A binder for this site on the Stramenopiles small nuclear ribonucleoprotein Sm D3 faced a mixed chemical problem: a strand with backbone groups open to pairing, hydrophobic side chains on that strand and nearby helices, and charged residues around them. Covering nonpolar surface is generally favorable, but burying a polar group without a partner carries a cost.

Target sequence: TVGVPISLLHEGEGRTVTVELKNGEVYRGHLAESEDSMNCQLSDVVLTQRDGQKAKLELVYVRGSQIKLVILPDILKNSPLLGKV

Starting nanobody sequence: EVQLVESGGGVVQPGGSLRLSCAASGFFLGFHSLYWYRQAAGIERELIASISLYGSTKYVDSVKGRFTISRDNSENTMYLQMNSLRAEDTGLYYCTASAIFIWPDSDSEIEEYWGQGTLVTVSS

Predicted complex (target, then binder):
């Protein structure tokens, strides 16, 4: 079984998420698939580069090792996986 | 110290306008979905407006067309422009900020911050 952060990432599939990379780039898009290693396939992506310039990408595969932070829709905050017990 | 601080409340006549501010300190507001709630005396707190970190807005029907939520991430502040105020808009207005973060190496966490409220009174 996977840990809570990975299970929560999978609950974000089908939703719009934000992924900030270690290099400062920010990807916002539909989380089509996510892997237990945190590799993510995003679609309909707006990429915000470090200089603030934006690009649109149809499909992006992001390596989990490059990810600094994933921001999920707060509608998921009632998931049973988000227990502070 | 992490805080949300509302301001801009006051007494206004029906048909008037107020602009509420919600300033964040101790954290960056731009990673959060932002909400305004109001609470009239004897009534449960109700959500009235939201703005996603992506800029998408939603409103309850009773305020649509009269209230506008906005955010200014460079000032770490969100706003609620309230026009055509009515007596039923009287209440204590709270701002909130909410996010779910996944940090790959250790933690997921829910952040949910609330302000203390600013009073809006529409006299009639």
């Amino acid at each position: 079984t996977v840990g809570v952060p990975i299970s929560l990432l999978h609950e974000g599939e089908g939703r719009t998420v934000t992924v900030e990379l270690k290099n400062g780039e920010v990807y916002r898009g539909h989380l089509a698939e996510s892997e237990d290693s945190m590799n993510c396939q995003l679609s309909d992506v707006v990429l915000t580069q470090r200089d603030g310039q934006k690009a649109k990408l149809e499909l992006v595969y992001v390596r989990g090792s490059q990810i600094k932070l994933v921001i999920l829709p707060d509608i998921l905050k009632n998931s049973p996986l988000l227990g502070k017990v | 110290e992490v805080q949300l601080v509302e301001s801009g409340g006051g007494v206004v006549q029906p048909g008037g306008s107020l602009r509420l501010s919600c300033a964040a300190s101790g954290f960056f507001l731009g990673f959060h979905s932002l909400y305004w709630y109001r609470q009239a005396a004897g009534i449960e707190r109700e959500l009235i407006a939201s703005i996603s970190l992506y800029g998408s807005t939603k409103y309850v029907d009773s305020v649509k067309g009269r209230f506008t939520i906005s955010r200014d991430n460079s000032e770490n502040t969100m706003y609620l422009q309230m026009n055509s105020l009515r007596a039923e808009d009287t209440g204590l207005y709270y701002c909130t900020a909410s996010a779910i973060f996944i940090w790959p190496d250790s933690d997921s966490e829910i952040e949910e911050y609330w302000g203390q409220g600013t009073l809006v009174t529409v006299s009639s």

All structures and binding changes were computed, not measured. Numbering runs sequentially along each chain rather than by an antibody scheme.

Initially, the binder's CDR3 loop lay along the strand, with I100 and I102 making backbone hydrogen bonds to target L72 and V70. Binder Y35 and S98 hydrogen-bonded to target D74, while F31 in CDR1 and Y54 in CDR2 rested on the target's strands. Each round applied several swaps to the best design so far.

## Round 1: Y54→E/I100→Y

Predicted affinity held about level with Y54→E/I100→Y. Binder Y54 had lain against target T16 and R28 and hydrogen-bonded to T18; glutamate instead bonded to target T16 and formed a salt bridge with R15. Binder Y100 kept the backbone bond, but its packing moved from target L72 and L76 to L8. Gains and losses may have balanced in the shifted pose, and the starting design stayed.

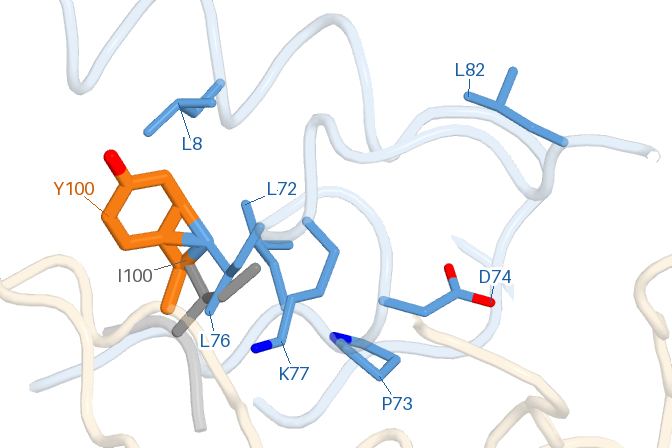
I100→Y near target L8, L72 and L76, with the old side chain gray, the new one orange and target residues blue. Each close-up shows one of several predicted models, with close polar atoms joined by dashes; the text follows the consensus of the predictions, so the two can differ.

## Round 2: S108→E/E112→R

Computed binding went down with S108→E/E112→R. Binder S108 had only grazed the target, whereas E112 had formed a salt bridge with target K77. Arginine would put like charges together there, a plausible cost, although the variant's placement was too uncertain to show it.

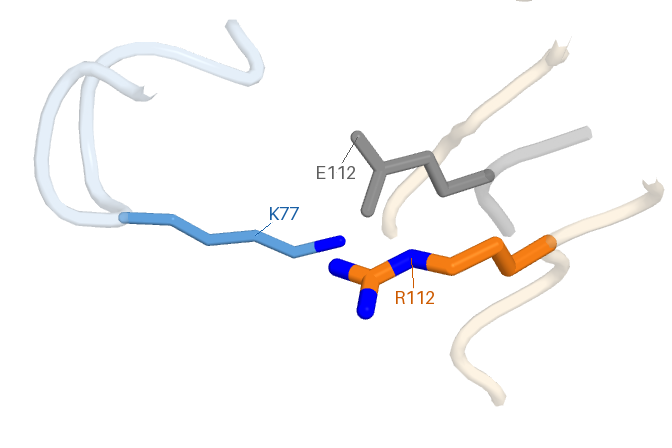
E112→R beside target K77.

## Round 3: S98→R/I102→Y/P104→L/S108→A

The S98→R/I102→Y/P104→L/S108→A variant ranked lower and had no reliable pose. Binder I102 had nestled among target L8, L9 and L72, P104 against target M38, I67 and K68, and S98 against target D74. Larger side chains may have crowded all three spots.

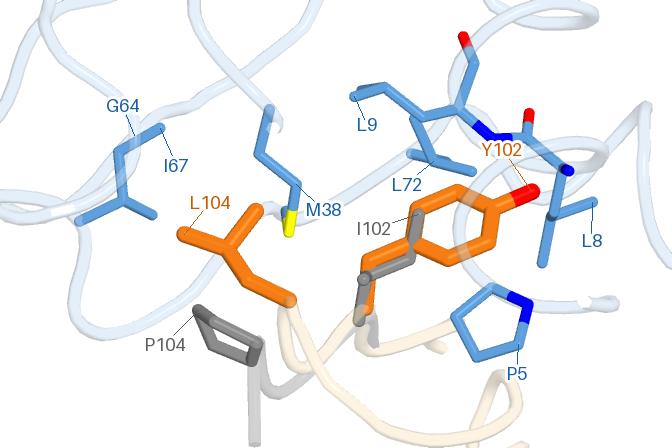
I102→Y/P104→L laid onto the earlier design's pose, near target L8, L9, M38 and I67.

## Round 4: Y35→H/S98→Q/I100→W/W103→I

With Y35→H/S98→Q/I100→W/W103→I, the nanobody was predicted to bind worse. The swaps replaced both hydrogen-bond partners of target D74, along with side chains covering target L72, L76 and L69. Hydrogen bonds depend on reach and angle, so even polar replacements may have missed, but no dependable structure emerged.

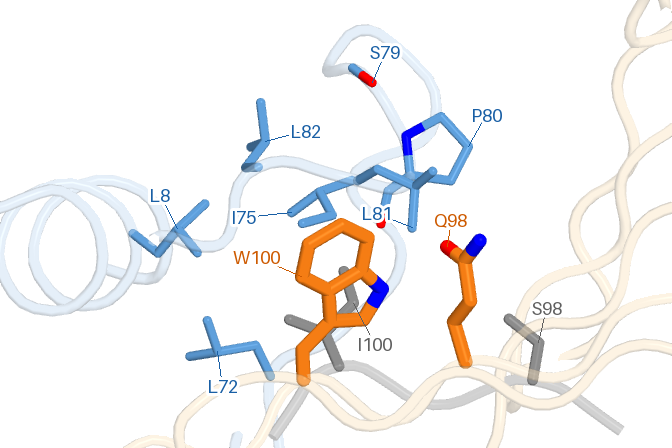
I100→W/S98→Q with target L8, L72, I75 and L82.

## Round 5: F31→Y/Y54→D/I102→P/S106→R

Predicted affinity decreased after F31→Y/Y54→D/I102→P/S106→R, and the pose was uncertain. Proline lacks a backbone NH, so at binder position 102 it may have disrupted pairing with target V70. The other swaps, near target I71, T18 and P5, could not be judged separately.

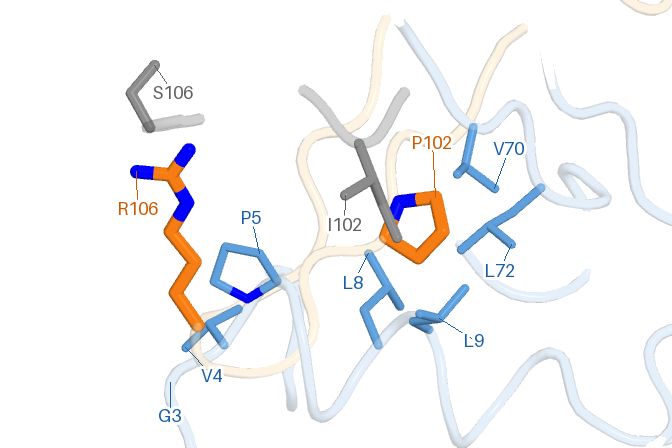
I102→P/S106→R superimposed on the earlier design's pose, near target P5, V70 and L72.

## Round 6: F31→Y/S108→Y

Computed binding went up with F31→Y/S108→Y. Binder Y31 stayed against target I71, and its added hydroxyl hydrogen-bonded to target E20. Where serine had scarcely reached, binder Y108 covered target V4, P5 and L82, a nonpolar helical patch suited to a broad ring.

Binder S98 also gained a hydrogen bond to target K77 and binder I102 reached target P5, while binder P104 left target M38. Either tyrosine may have helped, and both were carried forward in the best design so far.

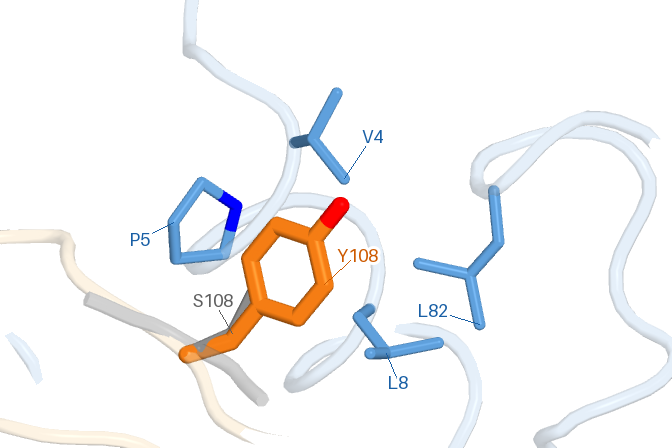
S108→Y beside target V4, P5, L8 and L82.

## Round 7: L53→S/S106→G/D107→S/I110→L

The modelled interface deteriorated with L53→S/S106→G/D107→S/I110→L. Binder I110 had leaned on target K77 and L82, but the differently branched leucine found no lasting contact. Binder position 53 lost its light touch on target T18 and I71, while binder positions 106 and 107 remained marginal. Reduced packing was a likely cause.

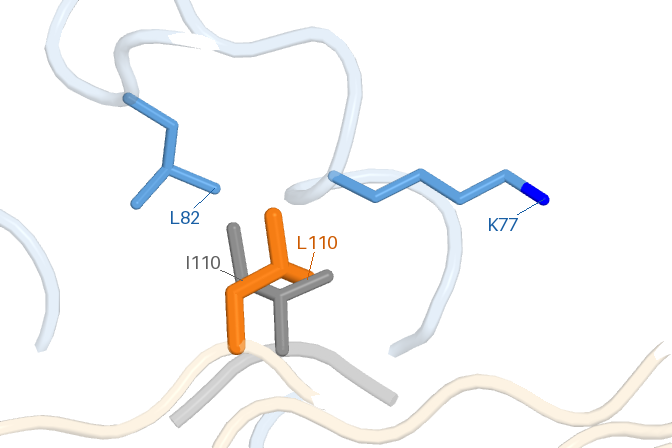
I110→L near target K77 and L82.

## Round 8: Y54→D/S98→A/I102→V/D107→S

The combination Y54→D/S98→A/I102→V/D107→S ranked lower. Binder D54 gave up tyrosine's hydrogen bonds to target V17 and T18, and binder A98, lacking a hydroxyl, lost those to target D74 and K77. Binder V102 kept its backbone pairing but fell short of target L8 and L9. New contacts elsewhere with target T18 and R28 apparently did not compensate.

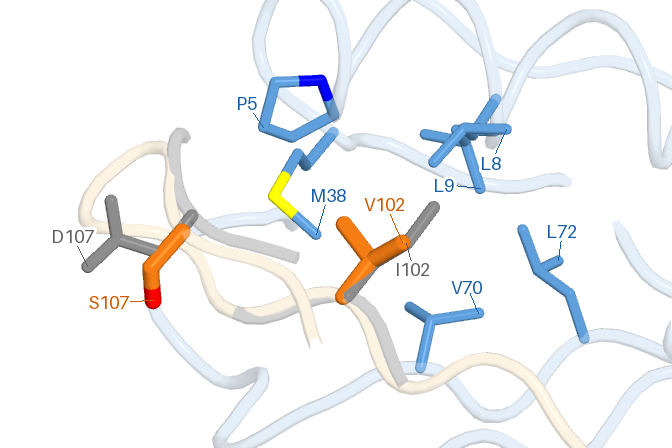
I102→V/D107→S with target P5, L8, L9 and L72.

## Round 9: P104→I/S106→F/I110→W/E111→Y

After P104→I/S106→F/I110→W/E111→Y, computed binding went down. Binder I104 gained a backbone bond to target K68, binder F106 covered target P5, I6 and M38, and binder W110 preserved its predecessor's packing. However, binder Y111 found no stable partner, and S98 lost its packing against target D74 and its bond to K77. These mixed changes did not clearly explain the decline.

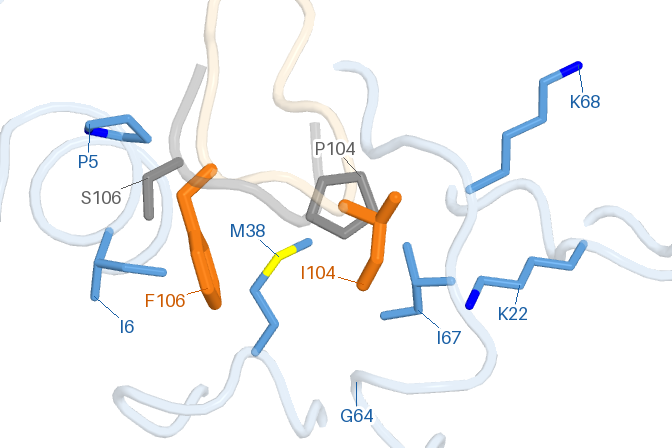
P104→I/S106→F near target P5, I6, M38 and K68.

## Round 10: F101→V/P104→G

The F101→V/P104→G variant was predicted to bind worse. Binder position 101 traded a ring on target I71 for a smaller group on L69. Binder G104 made a backbone bond to target K68 in place of proline's packing. Losing the aromatic surface or proline's rigidity may have outweighed that bond.

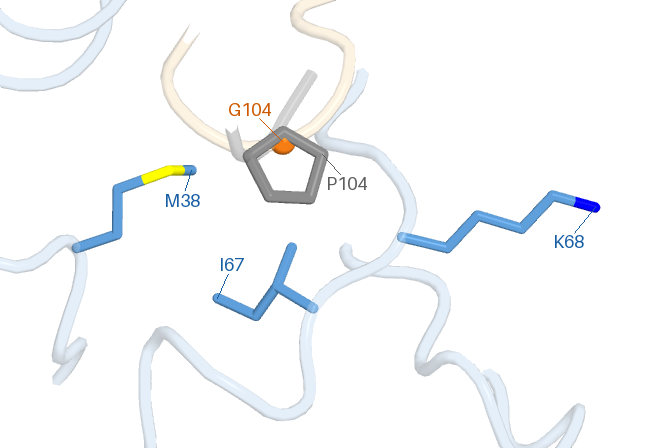
P104→G beside target M38, I67 and K68.

## Round 11: S98→H/I100→W/I102→F/E112→T

Predicted affinity decreased with S98→H/I100→W/I102→F/E112→T. The binder's new aromatics at 100 and 102 retained strand pairing, but the pose shifted and W100 packed against target L8 instead of the L72 to K77 stretch. Binder H98 lost the hydrogen bonds to target D74 and K77, and binder T112 lost the salt bridge. Added bulk seemed a poor exchange for those polar contacts.

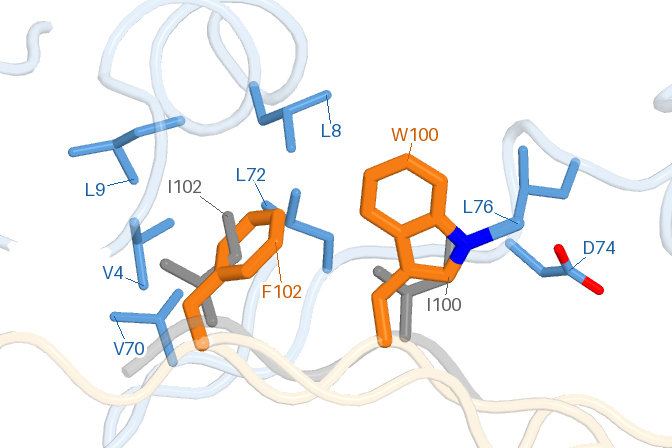
I102→F/I100→W among target V4, L8, V70 and L72.

## Round 12: Y54→D/F101→V/I102→V/S106→Y

With Y54→D/F101→V/I102→V/S106→Y, the modelled interface deteriorated. Binder D54 disengaged, V101 moved from target I71 to L69, and binder V102 no longer reached target L8 and L9. Binder Y31 also lost its bond to target E20. The new ring at binder 106 met target I6, probably too little to offset three smaller side chains.

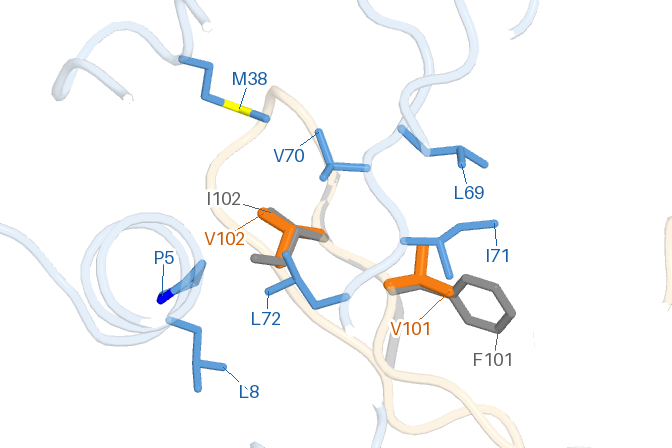
I102→V/F101→V with target L8, L69, I71 and L72.

## Round 13: Y31→T/F101→M/P104→V/S106→R

Computed binding went down sharply with Y31→T/F101→M/P104→V/S106→R. Binder M101, V104 and R106 added contacts with target L69, I67 and D36, respectively. But binder T31 met target T18 rather than E20 and I71, and the pose shifted. Binder Y35 lost its bond to target D74, and binder S98 its bond to target K77, suggesting that disruption had spread beyond the swapped positions.

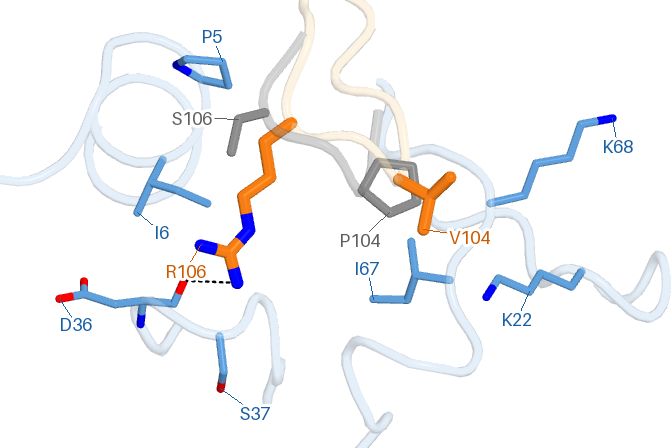
P104→V/S106→R near target I6, D36, I67 and K68.

## Round 14: Y54→I/P104→Y/S106→I/Y108→S

The Y54→I/P104→Y/S106→I/Y108→S variant ranked far lower and could not be placed reliably. It removed the binder rings that had met target T16 and R28 in one area and V4, P5 and L82 in another, as well as the loop's proline. Those losses may have compounded.

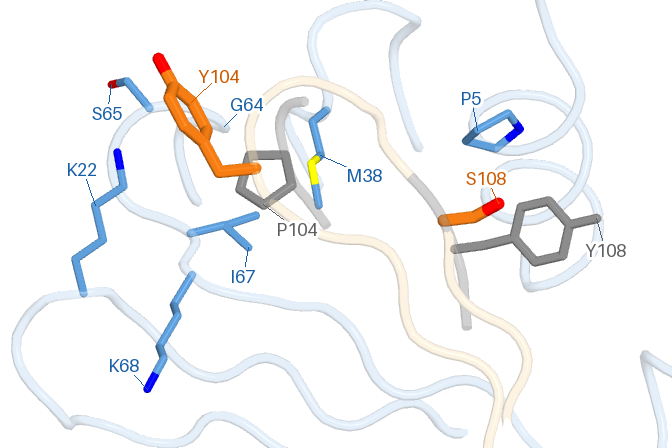
P104→Y/Y108→S with target P5, M38, I67 and K68.

## Round 15: I100→Q/D107→I/I110→Q/E111→Y

Predicted affinity decreased after I100→Q/D107→I/I110→Q/E111→Y. Binder Q100 kept its backbone pairing and hydrogen-bonded to target D74, but lost target L76. Binder Q110 merely brushed target K77, and binder I107 and Y111 added no firm contact. Thinner nonpolar packing and the loss of binder S98's bond to target K77 may have been responsible.

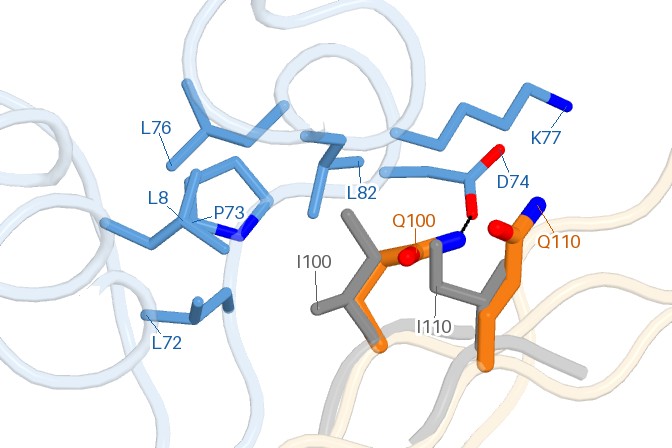
I100→Q/I110→Q near target D74, L76, K77 and L82.

## Round 16: Y54→D/Y108→A

The nanobody bearing Y54→D/Y108→A was predicted to bind worse. Binder D54 formed a salt bridge with target R28 but surrendered the hydrogen bonds to target V17 and T18. Binder A108 only skimmed the patch that tyrosine had covered. The new charge pair apparently could not make up for both rings.

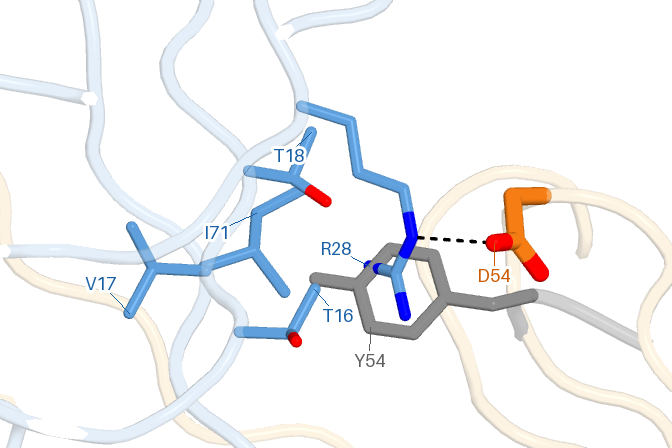
Y54→D beside target T16, V17, T18 and R28.

## Round 17: S33→T/I102→V/W103→Y/I110→D

Computed binding went up greatly with S33→T/I102→V/W103→Y/I110→D. Where isoleucine had only packed, binder D110 formed salt bridges with target K77 and K84. Binder T33 settled against target D74, which serine had hardly reached. Binder V102 kept its backbone bond and exchanged target L8 and L9 for M38, while binder Y103 stayed on target L69. Binder L53 and A99 gained contacts with target I71 and K77, respectively.

Matching an acid to the lysines was an attractive explanation, though no swap was isolated, and I102→V had also appeared in lower-ranked variants. All four were carried forward.

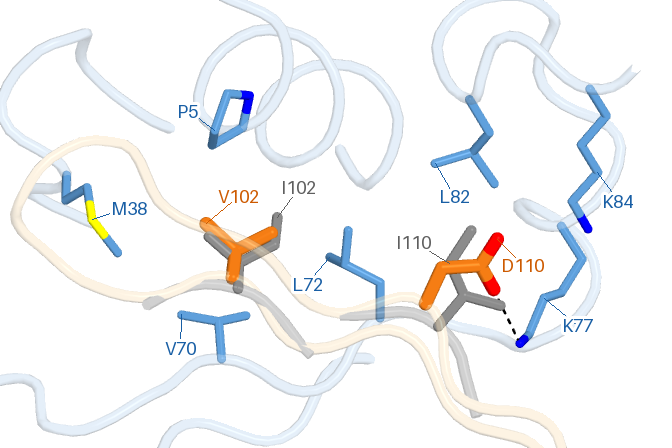
I102→V/I110→D with target M38, V70, K77 and K84.

## Round 18: F28→T/S98→K

The modelled interface deteriorated markedly with F28→T/S98→K. Binder position 28 had no persistent target contact before or after. Binder K98 lost serine's hydrogen bonds to target D74 and K77 and pressed against that like-charged lysine, while binder D110 lost its packing there. This made S98→K the likelier cause, although F28→T could have altered CDR1's shape.

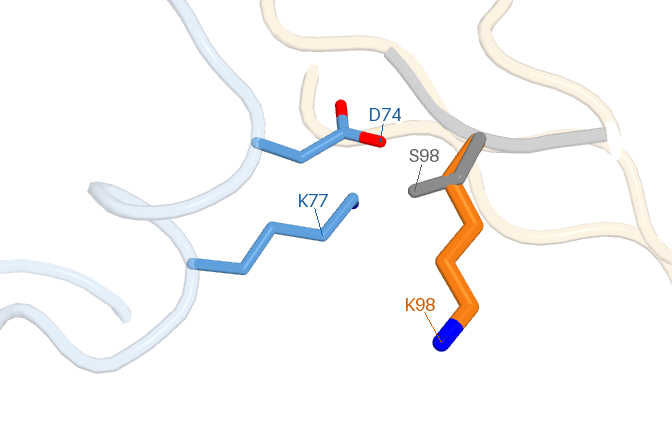
S98→K beside target D74 and K77.

## What this target wants

The round 17 design was the best overall, carrying F31→Y/S33→T/I102→V/W103→Y/S108→Y/I110→D. It ranked far higher than the start, with a confidently predicted interface.

Final sequence: EVQLVESGGGVVQPGGSLRLSCAASGFFLGYHTLYWYRQAAGIERELIASISLYGSTKYVDSVKGRFTISRDNSENTMYLQMNSLRAEDTGLYYCTASAIFVYPDSDYEDEEYWGQGTLVTVSS

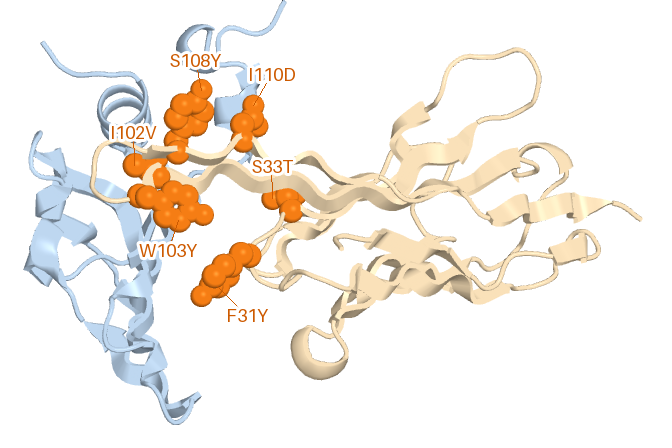
The whole final complex, with the target pale blue, the binder pale orange and side chains that differ from the start as orange spheres.

Because swaps always came in groups, preferences at single positions remained inferences. The predictions favored a CDR3 backbone paired with target V70 and L72, with branched aliphatic side chains at binder 100 and 102 and aromatics at 101 and 103. Around this core they favored binder tyrosines: Y31 for target E20 and I71, Y54 for target T16, T18 and R28, and Y108 for the nonpolar helical patch. Target D74 suited the hydroxyl-bearing binder residues T33, Y35 and S98, while target K77 and K84 suited an acid at binder 110.

The predictions disfavored combinations that replaced binder S98, F101, P104 or E112, put proline or an aromatic at 102, or shortened Y54 to aspartate. Extra contacts alone were no guarantee: the favored designs extended the interface while preserving both the strand pairing and the hydrogen bonds to target D74 and K77.